# Side-chain swaps in a minibinder against dTDP-4-dehydrorhamnose 3,5-epimerase

The target is bacterial dTDP-4-dehydrorhamnose 3,5-epimerase, an enzyme of rhamnose biosynthesis. The site is a largely hydrophobic patch of strands and their neighboring loops, and the binder is a helical protein of 68 residues. All structures and binding outcomes here are computed predictions, with nothing measured in an assay.

Target sequence: MNPRAMTTHIDDRGSLTEMLDPRWGWSDDPIVYAYNCTIRPGVVKGWALHLKHQDRYFLVRGELELVLFDVRPQSRTYGQICKFYLSEKKPQIINIPTHVWHADRNIGDVDAMIINFPTIPYDHEKPDKLRLPLDTPLIPHNFGDAVGW

Starting binder: SKEERQFRKARYDILSLFLKKVEEKGGPLSEKERLDIASEVLSKYPGITDENRAKLAKALLEIPYDSQ

Co-folded model of the target and the binder:
Amino acid sequence: MNPRAMTTHIDDRGSLTEMLDPRWGWSDDPIVYAYNCTIRPGVVKGWALHLKHQDRYFLVRGELELVLFDVRPQSRTYGQICKFYLSEKKPQIINIPTHVWHADRNIGDVDAMIINFPTIPYDHEKPDKLRLPLDTPLIPHNFGDAVGW
Amino acid sequence: SKEERQFRKARYDILSLFLKKVEEKGGPLSEKERLDIASEVLSKYPGITDENRAKLAKALLEIPYDSQ
């Protein structure tokens, strides 16, 4: 996971934040697909895992706790829970590698809006997505009584 | 404790082997394939109770059959 802080340009007409530019060298993959989703306060979207594509998340609005569980056997963080905090007050883009379980928890009081730039377009007939329930014993993390997707 | 350490290692190994098998097959794993994964991994961890063995096997079976 490699978060990148963004610059928001503001003047009397409004603001502009560039979300992803392949020329930055931050990601080797072009922009090939994009979507947005919203997560209501107190809701957790997860657990999900991808085998072929990485996610590249940008939080447009709200406050988000991104929880990662790394199951890559050769990774320095194998078997560890990692948490990242995204906020509209400090714009960032972050990648989620393949083979990393992830869950997105809205920790704010408004809908959280995420724009995702996955490295492979979504295949509606054969989606690259595995899921686990929020309370699974296979992942050492507990969201309490949070409502899942 | 010895069981806690083995339980933690077993869940990592179950998830890792499950993902490897899904990739090799190119699709969802059957109930039998999942039980075989649990059996193979859990045979390496004699300190895990029967209750916790069943818990891990059940969790693996509950992964949805959605395509990945």
């Amino acid at each position: 996971m490699n978060p990148r802080a963004m610059t928001t340009h503001i003047d009397d007409r409004g603001s502009l934040t560039e979300m992803l530019d392949p020329r930055w060298g931050w990601s080797d993959d072009p922009i090939v697909y994009a979507y947005n989703c919203t997560i209501r306060p107190g809701v957790v979207k997860g657990w999900a895992l991808h085998l072929k594509h990485q996610d590249r998340y940008f939080l447009v609005r709200g406050e988000l706790e991104l929880v990662l569980f790394d199951v890559r056997p050769q990774s320095r963080t194998y078997g560890q829970i990692c948490k990242f905090y995204l906020s509209e007050k400090k714009p960032q883009i972050i990648n989620i590698p393949t083979h990393v379980w992830h869950a997105d928890r809205n920790i704010g009081d408004v809908d959280a809006m995420i724009i995702n730039f996955p490295t492979i377009p979504y295949d509606h007939e054969k989606p690259d997505k595995l899921r686990l329930p929020l309370d699974t014993p296979l992942i050492p993390h507990n969201f309490g009584d949070a409502v899942g997707w | 404790s010895k069981e806690e350490r083995q339980f933690r290692k077993a869940r990592y190994d179950i998830l890792s082997l499950f993902l490897k098998k899904v990739e090799e097959k190119g699709g969802p794993l059957s109930e039998k394939e999942r039980l075989d994964i649990a059996s193979e991994v859990l045979s390496k961890y004699p300190g895990i109770t029967d209750e916790n063995r069943a818990k891990l096997a059940k969790a693996l079976l509950e992964i949805p059959y959605d395509s990945q």

At the start, binder helix 1 lies across target F69, V71, Y78 and H99. Helix 3 meets target P137 and L138, and the binder's C-terminal loop reaches target R131 and L132. Each candidate is made by swapping residues in the running best, initially this starting binder.

1. L19W and S67E. L19, in helix 1, rests against target L49, L51 and H99, while S67, in the terminal loop, grazes target P127 and K129. Under these swaps, the interface is predicted to become weaker. The candidate has no reliable pose from which to read contacts, though tryptophan may be too bulky for the leucine's place.

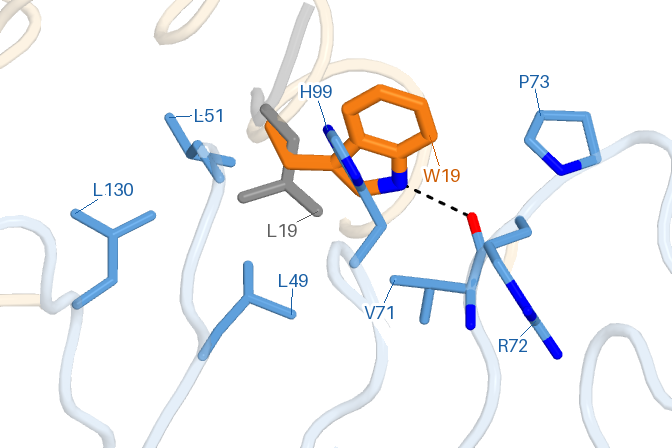
L19W near target L49, L51 and H99, with the old side chain gray, the new one orange and target residues blue. Only one of the repeated predictions is pictured each time, with dashes for its possible hydrogen bonds; the text counts only contacts that most of the models share.

2. R11Y and D13I, both in helix 1. R11 lies along target L138 and P140, and D13 just reaches target Y78. For this variant, predicted binding deteriorates. Its placement on the target is uncertain. Replacing two charged residues with less polar ones may suit this helix poorly, but neither swap is tested alone.

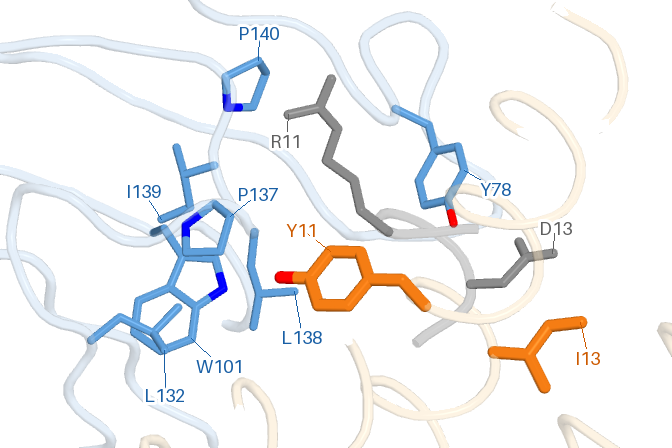
R11Y and D13I with target Y78, L138 and P140.

3. L19D and K55Y. L19 contacts target L49, L51 and H99, and K55, in helix 3, brushes target P137. In modelled binding, the pair makes the binder far inferior to the running best. No dependable pose emerges. A carboxylate would plausibly be costly beside the target's two leucines, which cannot replace the water it loses.

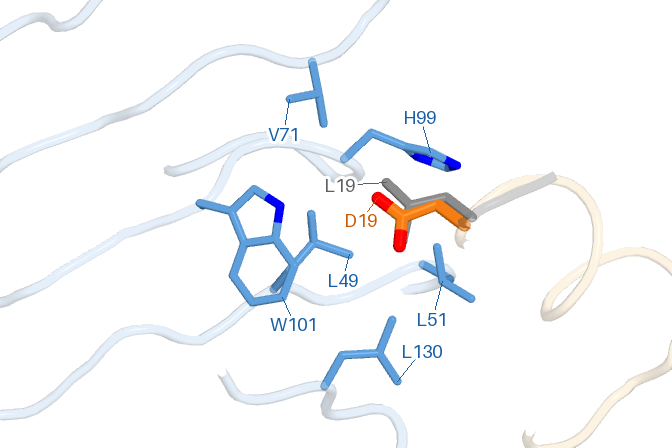
L19D, with the variant laid onto the earlier design's pose, beside target L49, L51 and H99.

4. Y12V and D66N. Y12, in helix 1, sits against target F69, Y78 and G79, with hydrogen bonds to the latter two. D66, in the loop, skims target K129 and R131. Expected effect on affinity: strongly beneficial, and both swaps carry forward. V12 loses the bond to the target G79 backbone, but keeps the packing and its own backbone bond to target Y78, and adds target V71. N66 grazes target P127. Binder S16 now bonds to the target V71 backbone and leans on target Y78, and binder E23 settles against target H99, although binder V22 leaves target L51. The smaller valine may let helix 1 seat more closely, but D66N could also contribute.

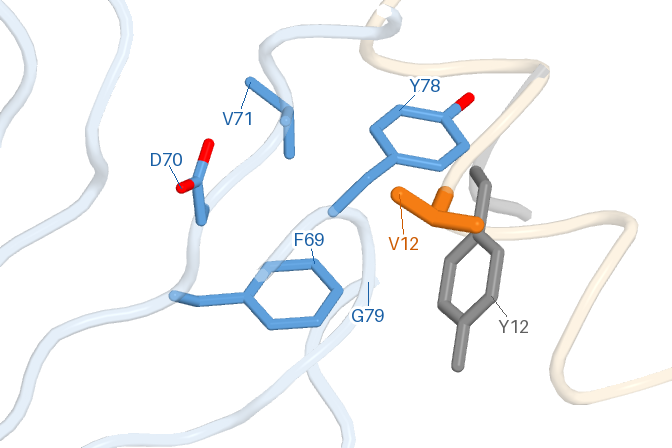
Y12V among target F69, V71, Y78 and G79.

5. F7Y and L60F. F7, in helix 1, has marginal contact with target P137, as does L60, in helix 3, with target L138. In the computation, these swaps are predicted to weaken binding greatly. Y7 stays marginal, while F60 and binder I63 now press on target L138. These added contacts do not explain the loss.

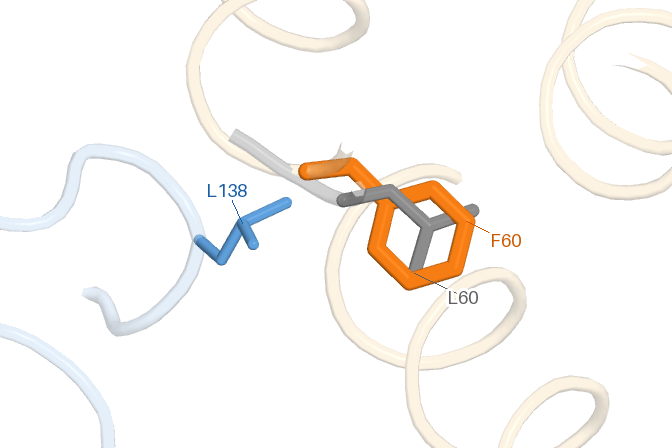
L60F beside target L138.

6. S16I and E23L, both in helix 1. S16 bonds to the target V71 backbone and touches target Y78. E23 lies against target L51 and H99 and hydrogen-bonds to the histidine. For the binder carrying both, modelled association is strongly disfavored relative to the running best. I16 meets target P73 and Y78, and L23 keeps only target L51. Binder V12 also loses target V71, G79 and its bond to Y78. Neither new side chain can hydrogen-bond, which may unseat the helix.

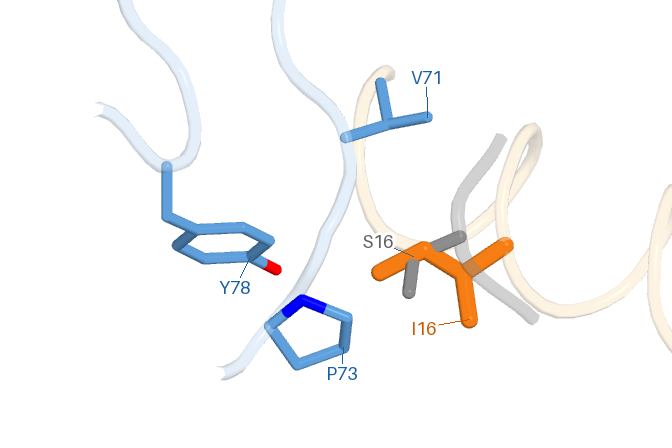
S16I with target V71, P73 and Y78.

7. K55V and S67A. In the running best, K55 rests on target P137 and S67 shares a backbone hydrogen bond with target K126. Under these swaps, the predicted interface becomes neither stronger nor weaker, and they are not kept. V55 still meets target P137, while A67 has no lasting contact. The lysine's charge and the bond at position 67 both seem dispensable.

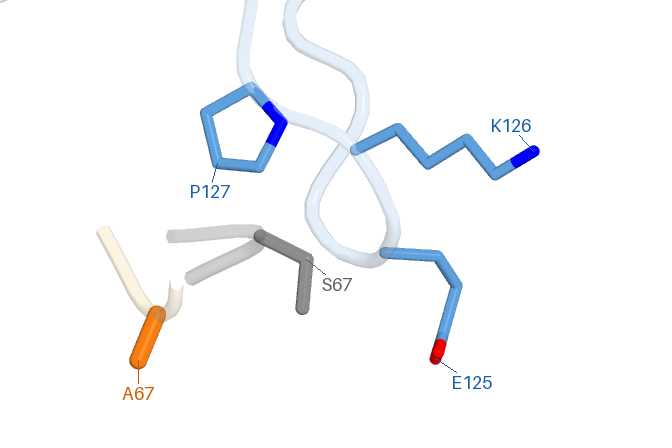
S67A near target E125, K126 and P127.

8. E23R and L60D. E23 contacts target L51 and bonds to target H99, and L60 lightly touches target L138. For this variant, computed binding deteriorates sharply. R23 bonds to target H99 without the former packing, D60 remains at the edge of target L138, and binder L56 loses target P137. A charge beside the target leucine may be unfavorable, as may the charge reversal at 23.

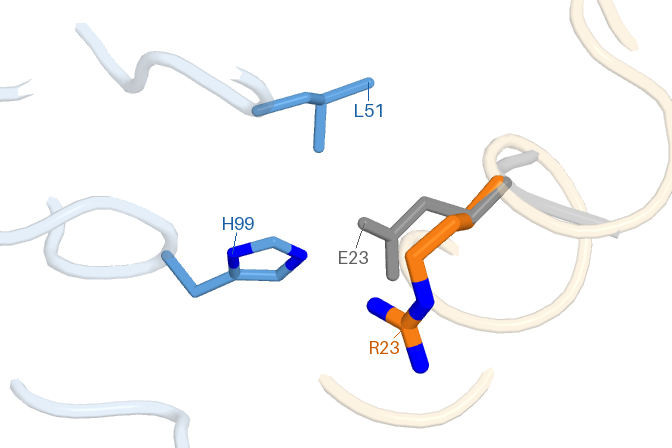
E23R with target L51 and H99.

9. L15F and A59M. L15, in helix 1, nestles among target F69, V71, W101 and L138. A59, in helix 3, faces target P137 and L138. In predicted binding, these swaps make the binder inferior to the running best. Both positions keep their partners, and F15 adds target L132 and I139. However, binder R11 loses target P140, and binder K55 and L56 lose target P137. The extra bulk may wedge the helices away from this target loop.

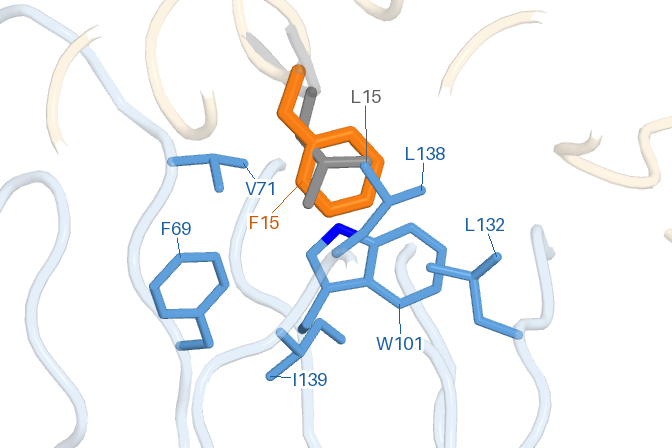
L15F among target F69, V71, W101, L132, L138 and I139.

10. F7V and D13P. F7 grazes target P137, and D13 hydrogen-bonds to target Y78 in the running best. Expected effect on affinity: strongly detrimental. V7 makes no consistent contact, and P13 only skims target Y78. That tyrosine also loses its bond to binder V12 and its packing with binder S16. Proline lacks both the carboxylate and a backbone NH, so it may distort the helix as well as removing a bond.

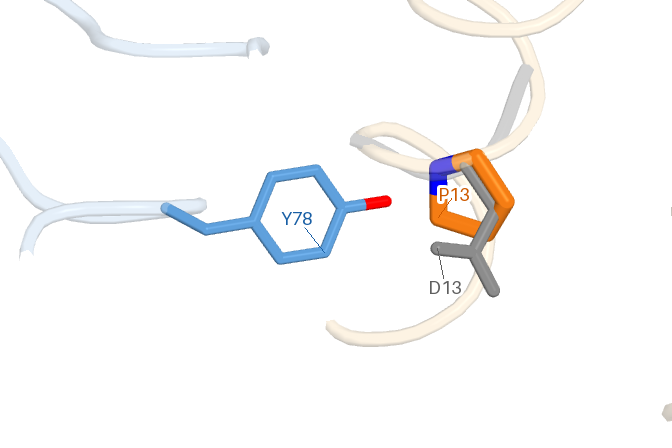
D13P beside target Y78.

11. L15F and L60V. L15 sits among target F69, V71, W101 and L138, the last of which L60 just reaches. This pair is predicted to weaken binding greatly. F15 again adds target L132 and I139, and V60 stays peripheral. Binder S16 loses its bond to target V71, and binder L56 leaves target P137. Both F15 candidates gain local contacts while shedding others, suggesting that the ring is too large here.

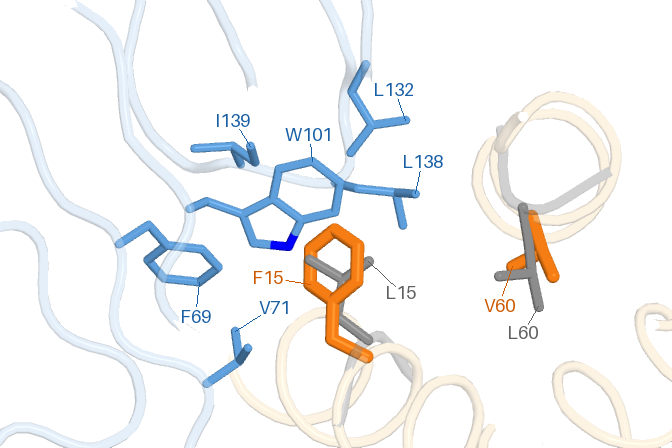
L15F and L60V with target F69, V71, W101 and L138.

12. S16D and E23I. S16 bonds to the target V71 backbone and rests on target Y78, while E23 engages target L51 and H99. For this binder, predicted association is heavily disfavored relative to the running best. D16 only brushes target V71, P73 and Y78, and I23 touches target H99 without a hydrogen bond. Binder V12 again loses target V71 and its bond to target Y78. As in candidate 6, seating the helix may depend on a small hydroxyl at 16, a polar group at 23, or both.

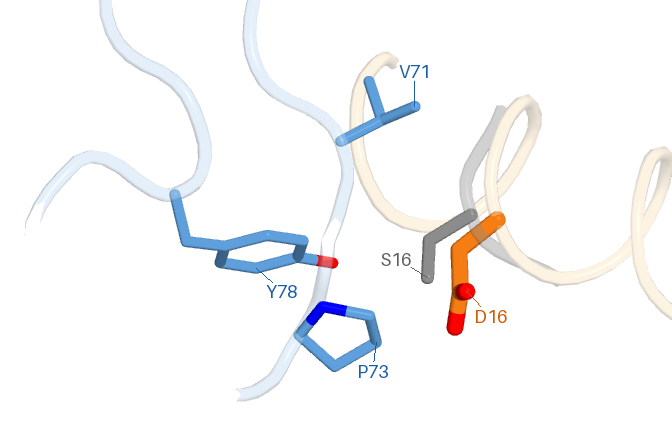
S16D near target V71, P73 and Y78.

13. F7Y and E23R. F7 is at the fringe of target P137, and E23 lies against target L51 and H99, bonding to the latter. Under these swaps, the interface is expected to become weaker. Y7 stays at the fringe, and R23 hardly reaches target H99, so losing the glutamate's contacts is a plausible cause. Each swap fares worse when paired with a change at 60 (candidates 5 and 8), which hints that binder L60 matters too.

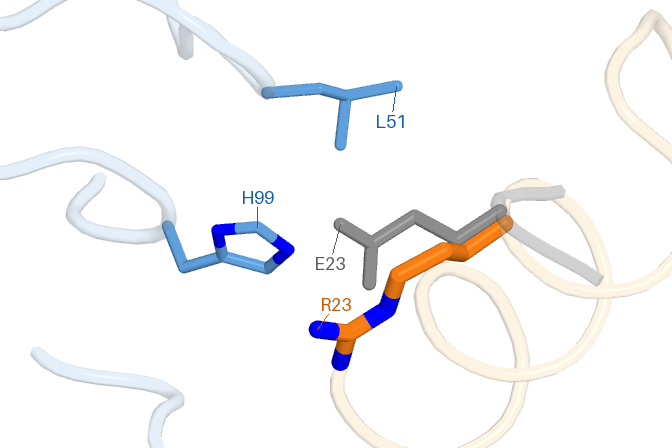
E23R beside target L51 and H99.

14. P64E and Q68N, both in the terminal loop. P64 rests against target R131, and Q68 grazes target H124 and P127. For this variant, predicted binding improves, and both swaps carry forward. E64 forms a backbone-to-backbone hydrogen bond with target R131, while N68 lies loosely by target Y122, H124, P127 and R131. Binder L60, E62 and I63 gain contacts with target L138, P133 and L130, respectively. Removing proline frees a backbone NH and may let the loop align with the target strand, although the two swaps are not separated.

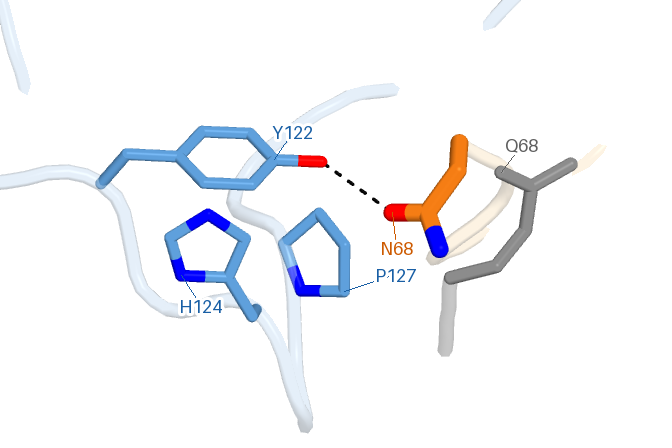
Q68N near target Y122, H124 and P127.

15. E64D and N68M. E64 holds the backbone bond to target R131, and N68 skims target Y122, H124, P127 and R131. In modelled binding, the pair leaves the binder on par with the running best, which stands. D64 keeps the bond, as fits a main-chain interaction. M68 rests on target Y122 and bonds to it through its own backbone, with no evident net gain.

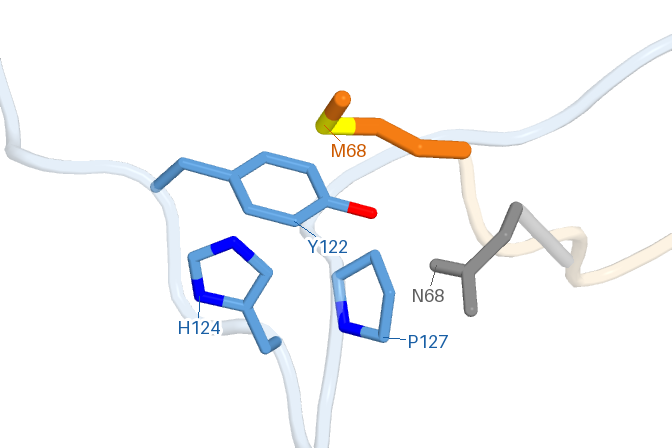
N68M with target Y122, H124 and P127.

16. Y65F and N68D. Y65, in the loop, lies on target L130, and N68 has only glancing contacts around target Y122. Effect on affinity: none expected, and neither swap is kept. F65 retains target L130, so the hydroxyl seems unnecessary. D68 touches and hydrogen-bonds to target Y122 and forms a salt bridge with target K129, while binder E23 loses its packing against target H99. At a chain end, new polar bonds may only repay the cost of shedding water and mobility.

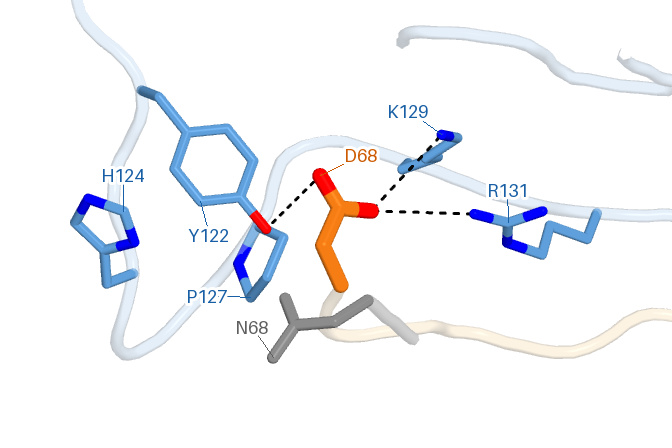
N68D among target Y122, K129 and R131.

17. E4F and E64R. E4, early in helix 1, has no stable target contact, and E64 bonds to target R131 through the backbone. These swaps are predicted to leave binding about unchanged, so the running best stays. F4 also finds no steady partner. R64 keeps the bond despite bringing positive charge near target R131, again suggesting that the backbone matters more than the side chain here.

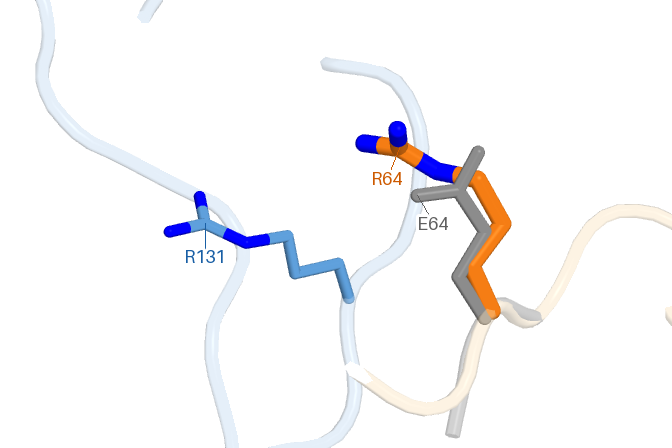
E64R beside target R131.

18. R11E and A59V. R11 hydrogen-bonds to the target P137 backbone and lies along target L138 and P140. A59 faces target P137 and L138. For the binder carrying both, computed association is strongly disfavored relative to the running best. E11 retains only target L138. V59 keeps its partners, but binder L56 and L60 lose target P137 and L138, respectively. Glutamate cannot donate arginine's hydrogen bond, and valine may crowd helix 3, so either could account for the loss.

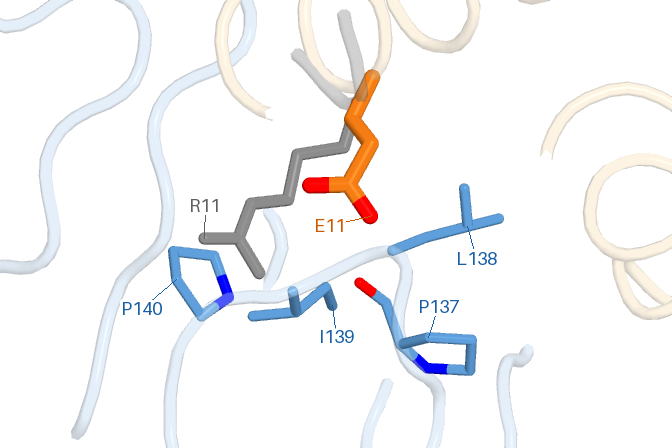
R11E with target P137, L138, I139 and P140.

The best design overall is candidate 14, carrying Y12V, P64E, D66N and Q68N. It is predicted to bind far better than the starting binder, with a confidently modelled interface.

Final binder: SKEERQFRKARVDILSLFLKKVEEKGGPLSEKERLDIASEVLSKYPGITDENRAKLAKALLEIEYNSN

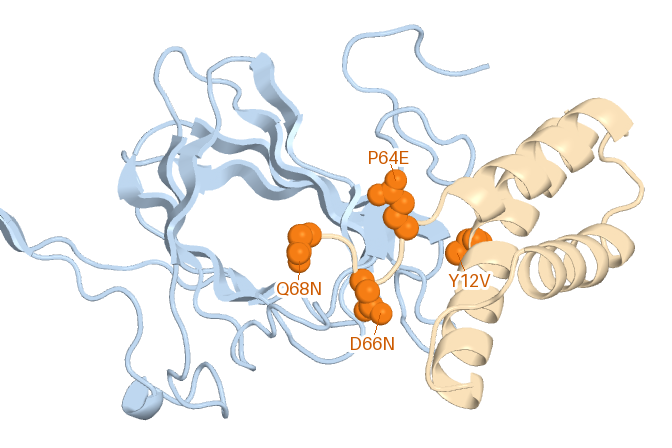
The whole final complex, with the target pale blue, the binder pale orange and the side chains that differ from the start as orange spheres.

The predictions favor a binder whose first helix presents modestly sized aliphatic side chains: V12 against target F69, V71 and Y78, L15 against target F69, V71 and W101, and L19 against target L49 and L51. Hydrogen bonds flank this core, from binder R11 to the target P137 backbone, D13 to target Y78, S16 to the target V71 backbone, and E23 to target H99.

On helix 3, they favor a small A59 and a leucine at 60, facing the target loop at P137 and L138. In the binder's tail, they favor hydrophobic residues at 63 and 65 on target L130, and backbone bonds from 64 and 66 to target R131 and K129. Position 64 accepts glutamate, aspartate or arginine, and extra contacts at 68 bring no predicted gain.

Because every swap is tested in a pair, these preferences are inferences. The changes to avoid appear to be added bulk at binder positions 15, 19 or 59, a negative charge at 11, 19 or 60, proline at 13, and loss of the hydrogen bonds at 16 and 23.